# Substitutions in a minibinder against a Bacillales methyltransferase

The binder covers a patch of strands and loops on a class I SAM-dependent methyltransferase from Bacillales. Leucine, methionine, valine and phenylalanine side chains make part of this surface hydrophobic, with serines and charged residues alongside.

Target sequence: MNTGLKQQLRESYDKESKSRNGQETQTWKVEERRIFADLLLRDNKKSLLDLGAGPGRDSLFFHQEGLSTLSLDLSPEMVGLCREKGLAAEVMSFDSLVFADESFDAAWALNSLLHVPKSEILNVLEGIKRVLRPGGLFFMGVYGGLDSEGVWEGDSYDPKRFFSFFTNEDIQETVSSVFHIERFHVVPPEVIGGSSFQSLIYENSLAGGGRLGSRMWEWA

Starting binder sequence: NDDSDEDRRNIRDARQEIARLERQIADLRARMAADGGTDEEERRLNRLEGALRIQRPLLGLYIARLAQ

Co-folded model of the target and the binder:
């Protein structure tokens, strides 16, 4: 993402940080993070990177489930809220991860990657793949179900935020060029009261194997 | 100045925590080898290894920030 876009997103979310910290997590988001946590624990995953953590509600959930977490957000105000909850947190853009290759077992990105321009999404996904260990798991959840991109003129945030929306087919095709898709789930408009929500779980596979590729160690 | 001093403190703290975690992991692995590894010991080992998998990337980040 260019510097101007990142500065605008930082400003928008800094202004809204206290409001977002006080909001309740919607039921379908609670269900999706429970599914991912159960998968992580079943697969003996130990560390999780939260990309666009906001005030840290999901990071805190995963931490309480026994994972070691690192919360990343572009907004210093959001990082402050994460730290007030006792979470490890750092100011960092998810399009410029400054970590060694294969550092983390898992990544969680809820409603953060929809701010990435479509022309840049593959580069961002490759950067996330780079920091995941082999067999690492990645969750991405975004609003979508239509093909659209731009600043949302109806947005109540100031400055108004840039959004990228993918059809269900396009998001799967795009991400499958980088990751193996383990699960794709759509929360339909009638549940959300608007657009669809696309929930995806991916595996970072090395030799074209899926999550089952890591099971070779269990049998050898 | 203040940012550089913060990074130096963060480097020091991360190195100390990594060393502490490594000692605890080594001690726990020795006990598990002797007793066959209980479920509680496996859970503790996972927590210690997870913490190490956060602290090592953080150390790298703080060193990179100081070098700027």
């Amino acid at each position: 993402m260019n510097t101007g876009l990142k500065q605008q997103l930082r400003e928008s979310y800094d202004k809204e940080s206290k409001s977002r910290n006080g909001q309740e997590t919607q039921t379908w988001k609670v269900e999706e993070r429970r599914i991912f946590a159960d998968l992580l624990l079943r697969d003996n995953k130990k560390s999780l990177l939260d990309l666009g953590a906001g005030p840290g509600r999901d990071s805190l959930f995963f931490h309480q489930e026994g994972l070691s977490t690192l919360s990343l957000d572009l907004s210093p105000e959001m990082v402050g809220l994460c730290r007030e909850k006792g979470l490890a947190a750092e100011v960092m853009s998810f399009d410029s991860l400054v970590f060694a290759d294969e550092s983390f077992d898992a990544a969680w990105a809820l409603n953060s990657l929809l701010h990435v321009p479509k022309s840049e999404i593959l580069n961002v996904l490759e950067g996330i793949k780079r920091v995941l260990r082999p067999g690492g798991l990645f969750f991405m959840g975004v609003y979508g179900g239509l093909d659209s991109e731009g600043v949302w003129e109806g947005d109540s945030y100031d400055p108004k935020r840039f959004f990228s929306f993918f059809t269900n087919e396009d998001i799967q095709e795009t991400v499958s060029s980088v990751f193996h898709i383990e699960r794709f789930h759509v929360v339909p408009p009638e549940v959300i009261g608007g657009s669809s929500f696309q929930s995806l779980i991916y595996e970072n596979s090395l030799a074209g194997g899926g999550r089952l590729g890591s099971r070779m160690w269990e049998w050898a | 100045n203040d940012d550089s001093d913060e990074d130096r403190r963060n480097i020091r703290d991360a190195r100390q925590e990594i060393a502490r975690l490594e000692r605890q992991i080594a001690d726990l692995r020795a006990r598990m080898a002797a007793d066959g590894g209980t479920d509680e010991e496996e859970r503790r080992l996972n927590r210690l290894e997870g913490a190490l998998r956060i602290q090592r990337p953080l150390l790298g980040l703080y060193i990179a920030r100081l070098a700027q």

The 68-residue binder meets the target through its second helix. All structures and binding effects here are computed, with no measurement behind them. Each step makes substitutions in the parent, the best binder so far, which carries forward unless a variant improves on it.

## Alanine 51 to leucine, arginine 53 to serine, arginine 65 to glutamate

This variant probably binds far less strongly than the parent. No reliable pose emerges, so explanations are inferences. The lost arginines form salt bridges with target Asp105 and Glu90, and binder Glu65 may repel the latter.

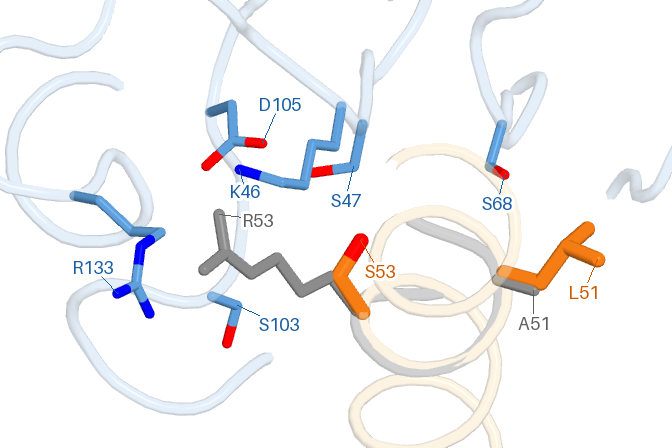
Arginine 53 to serine and alanine 51 to leucine on the parent's pose near target Ser68 and Asp105, with old side chains gray, new ones orange and target residues blue. In every panel, a dashed line is a polar contact in that particular model; the text follows the consensus of the predictions, so the two can differ.

## Glutamate 49 to glutamine, proline 57 to phenylalanine, tyrosine 62 to isoleucine

Following these substitutions, the target is predicted to be bound much worse. The pose is uncertain, but glutamine cannot keep the salt bridge to target Lys46, nor isoleucine the hydrogen bond to target Glu90.

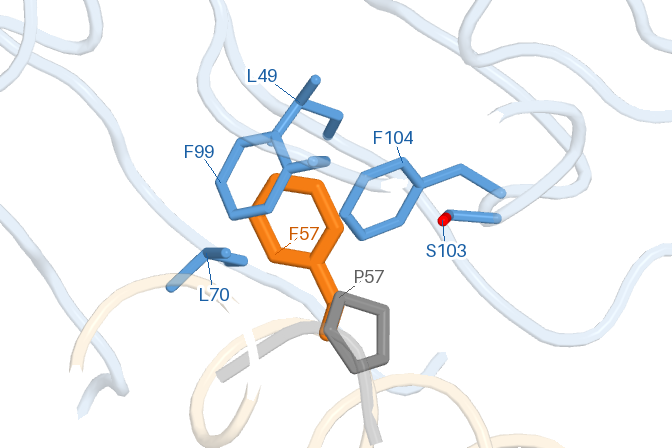
Proline 57 to phenylalanine on the parent's pose, near target Phe99 and Phe104.

## Alanine 51 to valine, leucine 58 to glutamine, leucine 61 to isoleucine

These changes appear to impair predicted binding severely, leaving the binder's placement unresolved. In the parent, Leu58 rests against target Leu70, a hydrophobic neighbor that polar glutamine may suit poorly.

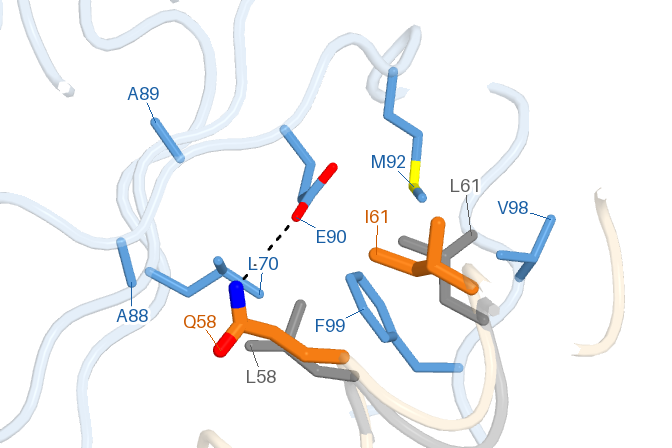
Leucine 61 to isoleucine and leucine 58 to glutamine, near target Leu70 and Met92.

## Arginine 53 to aspartate, proline 57 to arginine, tyrosine 62 to phenylalanine

This variant is expected to bind far less strongly. Binder Asp53 gains a salt bridge to target Arg133, but binder Arg57 puts a like charge beside that residue. Binder Phe62 lacks the hydroxyl that bonds to target Glu90, and binder Leu61 loses target Val98 and Phe99. These costs plausibly outweigh the gain.

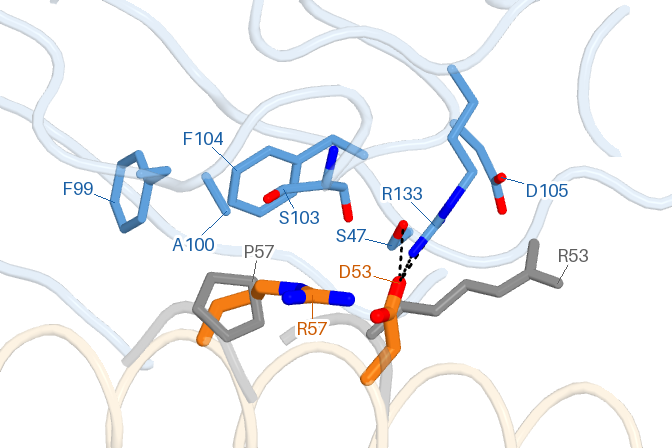
Arginine 53 to aspartate and proline 57 to arginine, near target Phe104 and Arg133.

## Glycine 50 to tyrosine

With this substitution, the target will be bound much worse, by prediction. The parent's glycine only grazes target Lys46, Ser47 and Ser68. The variant has no dependable pose, perhaps because a ring cannot fit where the helix passes so close.

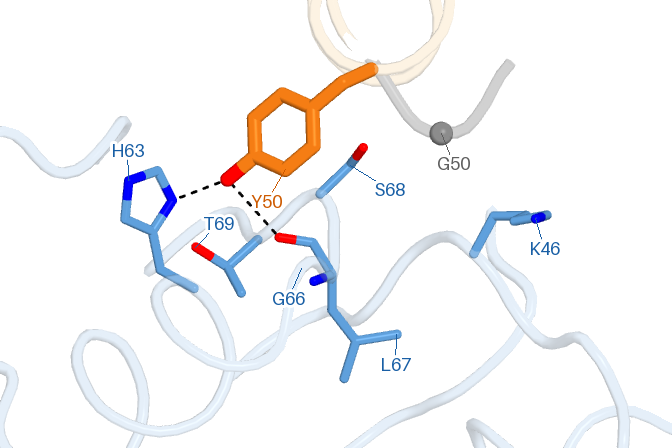
Glycine 50 to tyrosine, near target Lys46 and Ser68.

## Glutamine 55 to asparagine

This change appears to have little effect on computed binding. Neither amide makes lasting contact with the target, which may explain the indifference. Glutamine stays.

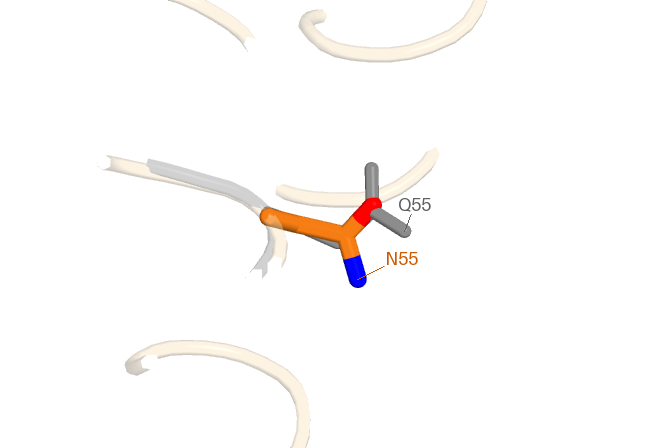
Glutamine 55 to asparagine, with no target residue close enough to draw.

## Aspartate 7 to leucine, glutamate 40 to proline, proline 57 to alanine

This variant is predicted to bind more strongly and becomes the parent. Binder positions 7 and 40 make no stable target contact before or after. Binder Ala57 keeps proline's contacts with target Phe99 and Phe104 but loses Ser103, while binder Arg53 gains target Ser47. Replacing a proline within a helix may steady it, though no single substitution can take the credit.

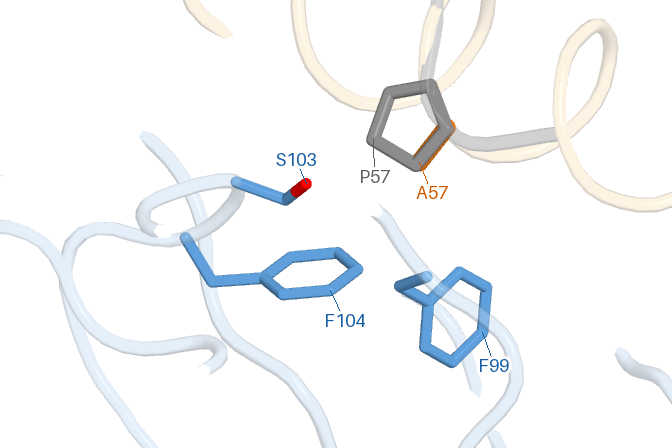
Proline 57 to alanine, near target Phe99, Ser103 and Phe104.

## Isoleucine 54 to aspartate, alanine 57 to valine, leucine 58 to arginine

After these changes, the target is expected to be bound far worse. No convincing pose remains. Charges replace two side chains that cover target Leu70, and burying them is probably costly.

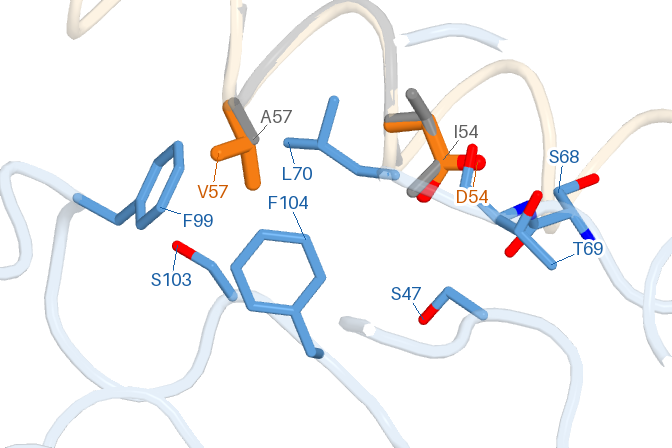
Isoleucine 54 to aspartate and alanine 57 to valine on the parent's pose, near target Leu70 and Phe104.

## Alanine 51 to isoleucine, leucine 58 to isoleucine, leucine 61 to tryptophan

Together these appear to impair modelled binding greatly, and the pose is doubtful. All remain hydrophobic, so shape may matter: binder Ala51 lies close enough for a backbone hydrogen bond with target Ser68, and tryptophan could crowd target Met92.

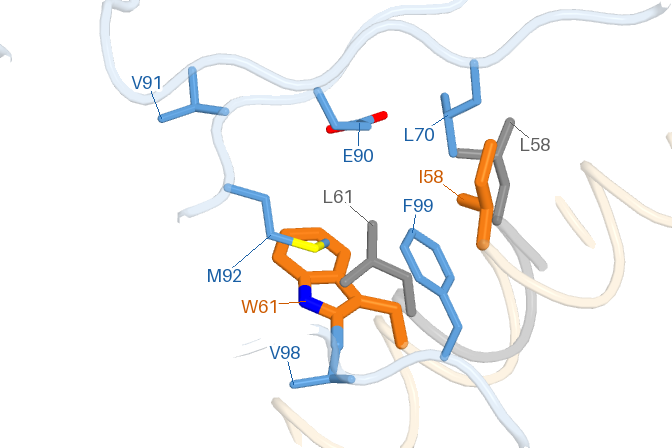
Leucine 61 to tryptophan and leucine 58 to isoleucine, near target Leu70 and Met92.

## Arginine 53 to valine, leucine 61 to glutamine, alanine 64 to phenylalanine

This variant is predicted to bind about as strongly, and is not kept. Valine sheds both the like charges of target Lys46 and Arg133 and the bridge to Asp105. Glutamine loses target Glu90, while phenylalanine settles against target Val98. Gains and losses may cancel.

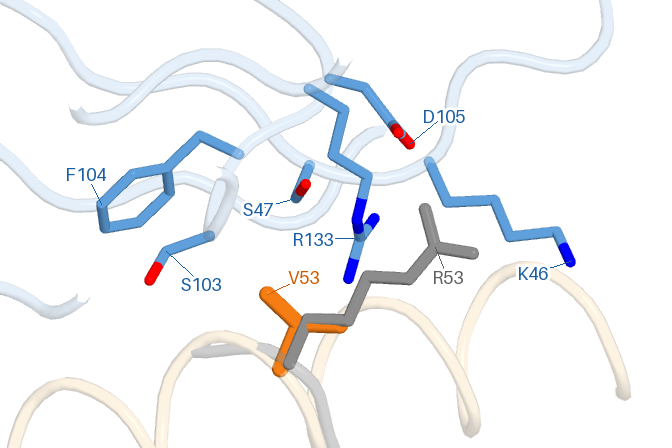
Arginine 53 to valine, near target Ser47 and Arg133.

## Asparagine 46 to lysine, leucine 58 to isoleucine, tyrosine 62 to valine

Following these substitutions, computed binding is far worse, with no trustworthy pose. The new lysine may repel the target's own Lys46, and valine cannot supply tyrosine's hydrogen bond to target Glu90.

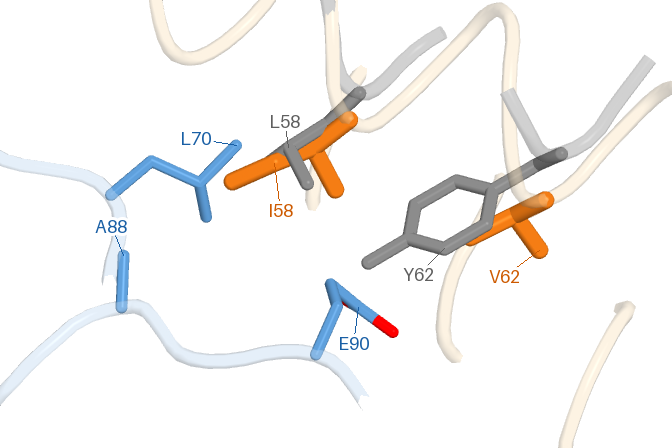
Leucine 58 to isoleucine and tyrosine 62 to valine, near target Leu70 and Glu90.

## Asparagine 46 to serine

Serine appears to leave predicted binding about the same. Both small polar residues touch target Lys46, so the amide seems dispensable. The parent stands.

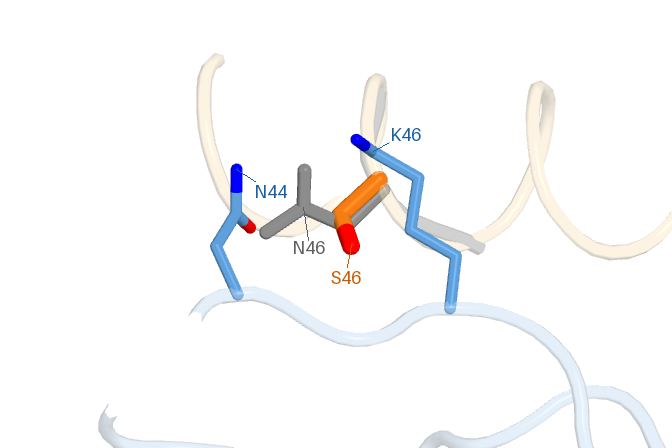
Asparagine 46 to serine, near target Asn44 and Lys46.

## Asparagine 46 to leucine, arginine 53 to glutamate, isoleucine 54 to leucine

This variant is expected to bind roughly as strongly, and is set aside. Binder Glu53 forms salt bridges with target Lys46 and Arg133 but sits near negative Asp105. Binder Leu54 keeps target Ser68 and Leu70 while losing Thr69 and Phe104. Better charge pairing may offset thinner packing.

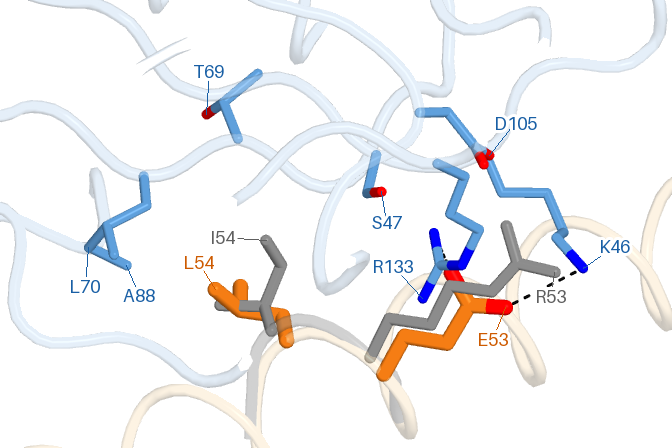
Isoleucine 54 to leucine and arginine 53 to glutamate, near target Leu70 and Arg133.

## Glycine 50 to alanine, isoleucine 54 to valine, leucine 61 to phenylalanine

With these changes, the target is predicted to be bound much worse. The pose is unsettled. Even a methyl may crowd binder position 50, although shorter valine or bulkier phenylalanine could equally disturb the fit.

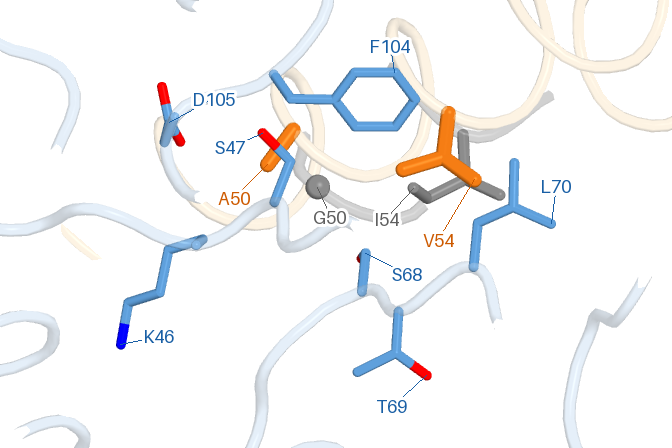
Isoleucine 54 to valine and glycine 50 to alanine, near target Ser68 and Leu70.

## Asparagine 46 to glutamine, isoleucine 54 to threonine, leucine 58 to arginine

These substitutions appear to weaken computed binding sharply. The binder cannot be placed reliably, possibly because polar and charged groups again replace its hydrophobic cover over target Leu70.

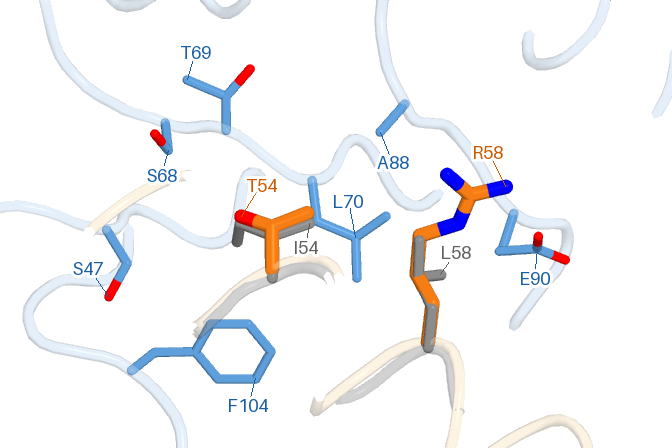
Isoleucine 54 to threonine and leucine 58 to arginine on the parent's pose, near target Leu70 and Glu90.

## Arginine 53 to isoleucine

The isoleucine variant is predicted to bind more strongly and becomes the parent. Arginine pairs with target Asp105 but lies near positive target Lys46 and Arg133. Isoleucine still nestles against target Ser47 and Arg133, without the charge. Relief from repulsion seems to outweigh the lost salt bridge.

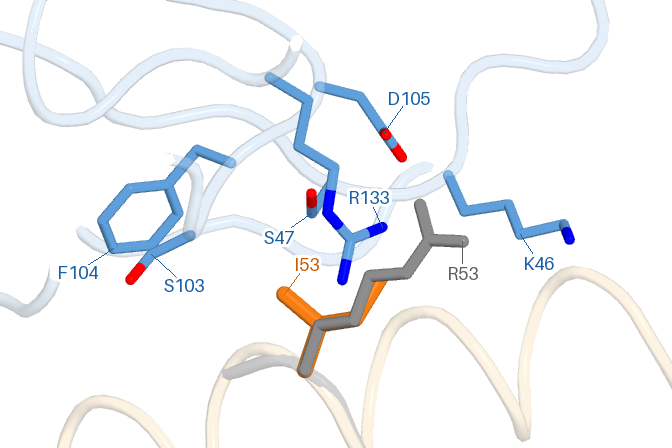
Arginine 53 to isoleucine, near target Ser47, Asp105 and Arg133.

## Leucine 61 to glutamine

Following this substitution, the target is expected to be bound worse. Glutamine keeps target Met92 and Val98 and trades Glu90 for Phe99, while binder Arg65 loses its hydrogen bond to the backbone of target Val91. An amide probably suits this greasy patch poorly, a cost that binder Val53 and Phe64 may have masked earlier.

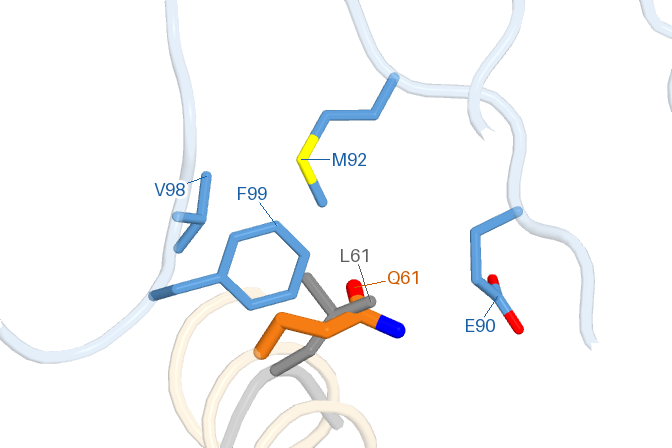
Leucine 61 to glutamine, near target Met92 and Val98.

## Leucine 61 to lysine

Lysine appears to impair predicted binding severely. It gains a salt bridge to target Glu90, but binder Arg65 loses its own bridge there and its bond to target Val91, and binder Tyr62 no longer packs against that glutamate. The new charge seems to compete for an already engaged partner.

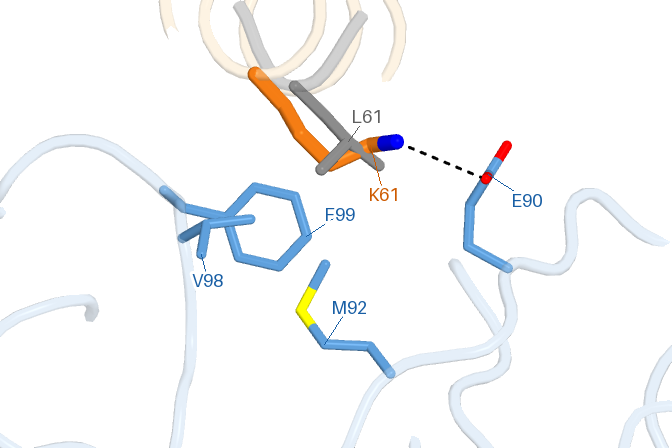
Leucine 61 to lysine, near target Glu90 and Met92.

## What this target wants from a binder

The best predicted design carries aspartate 7 to leucine, glutamate 40 to proline, arginine 53 to isoleucine and proline 57 to alanine.

Final binder sequence: NDDSDELRRNIRDARQEIARLERQIADLRARMAADGGTDPEERRLNRLEGALIIQRALLGLYIARLAQ

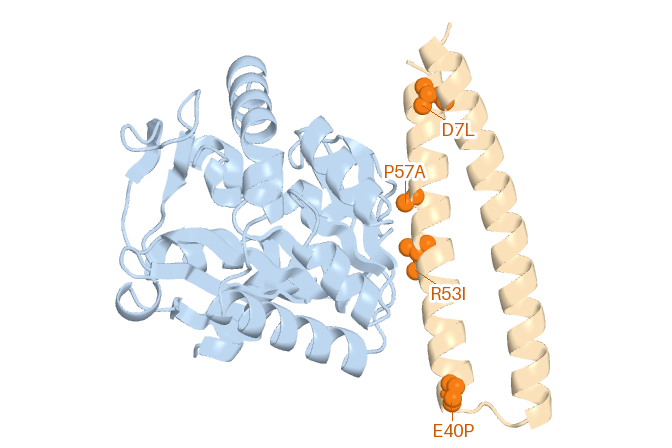
The final complex, with the target pale blue, the binder pale orange and side chains that differ from the start as orange spheres.

The predictions favor an aliphatic helix face: binder Ile54 and Leu58 over target Leu70, Ala57 against target Phe99 and Phe104, and Leu61 against target Met92 and Val98. Binder position 53 does better with isoleucine than arginine amid the target's mixed charges.

Around this core, the favored design pairs binder Glu49 with target Lys46, and binder Tyr62 and Arg65 with target Glu90. It keeps binder Gly50 and Ala51 small beside target Ser68, while positions 46 and 55 tolerate modest polar swaps.

Single substitutions argue against a bulky ring at binder position 50 and glutamine or lysine at 61. The predictions also disfavor polar or charged residues at 54 and 58, larger ones at 51 and losing Tyr62, though that evidence comes only from combined substitutions.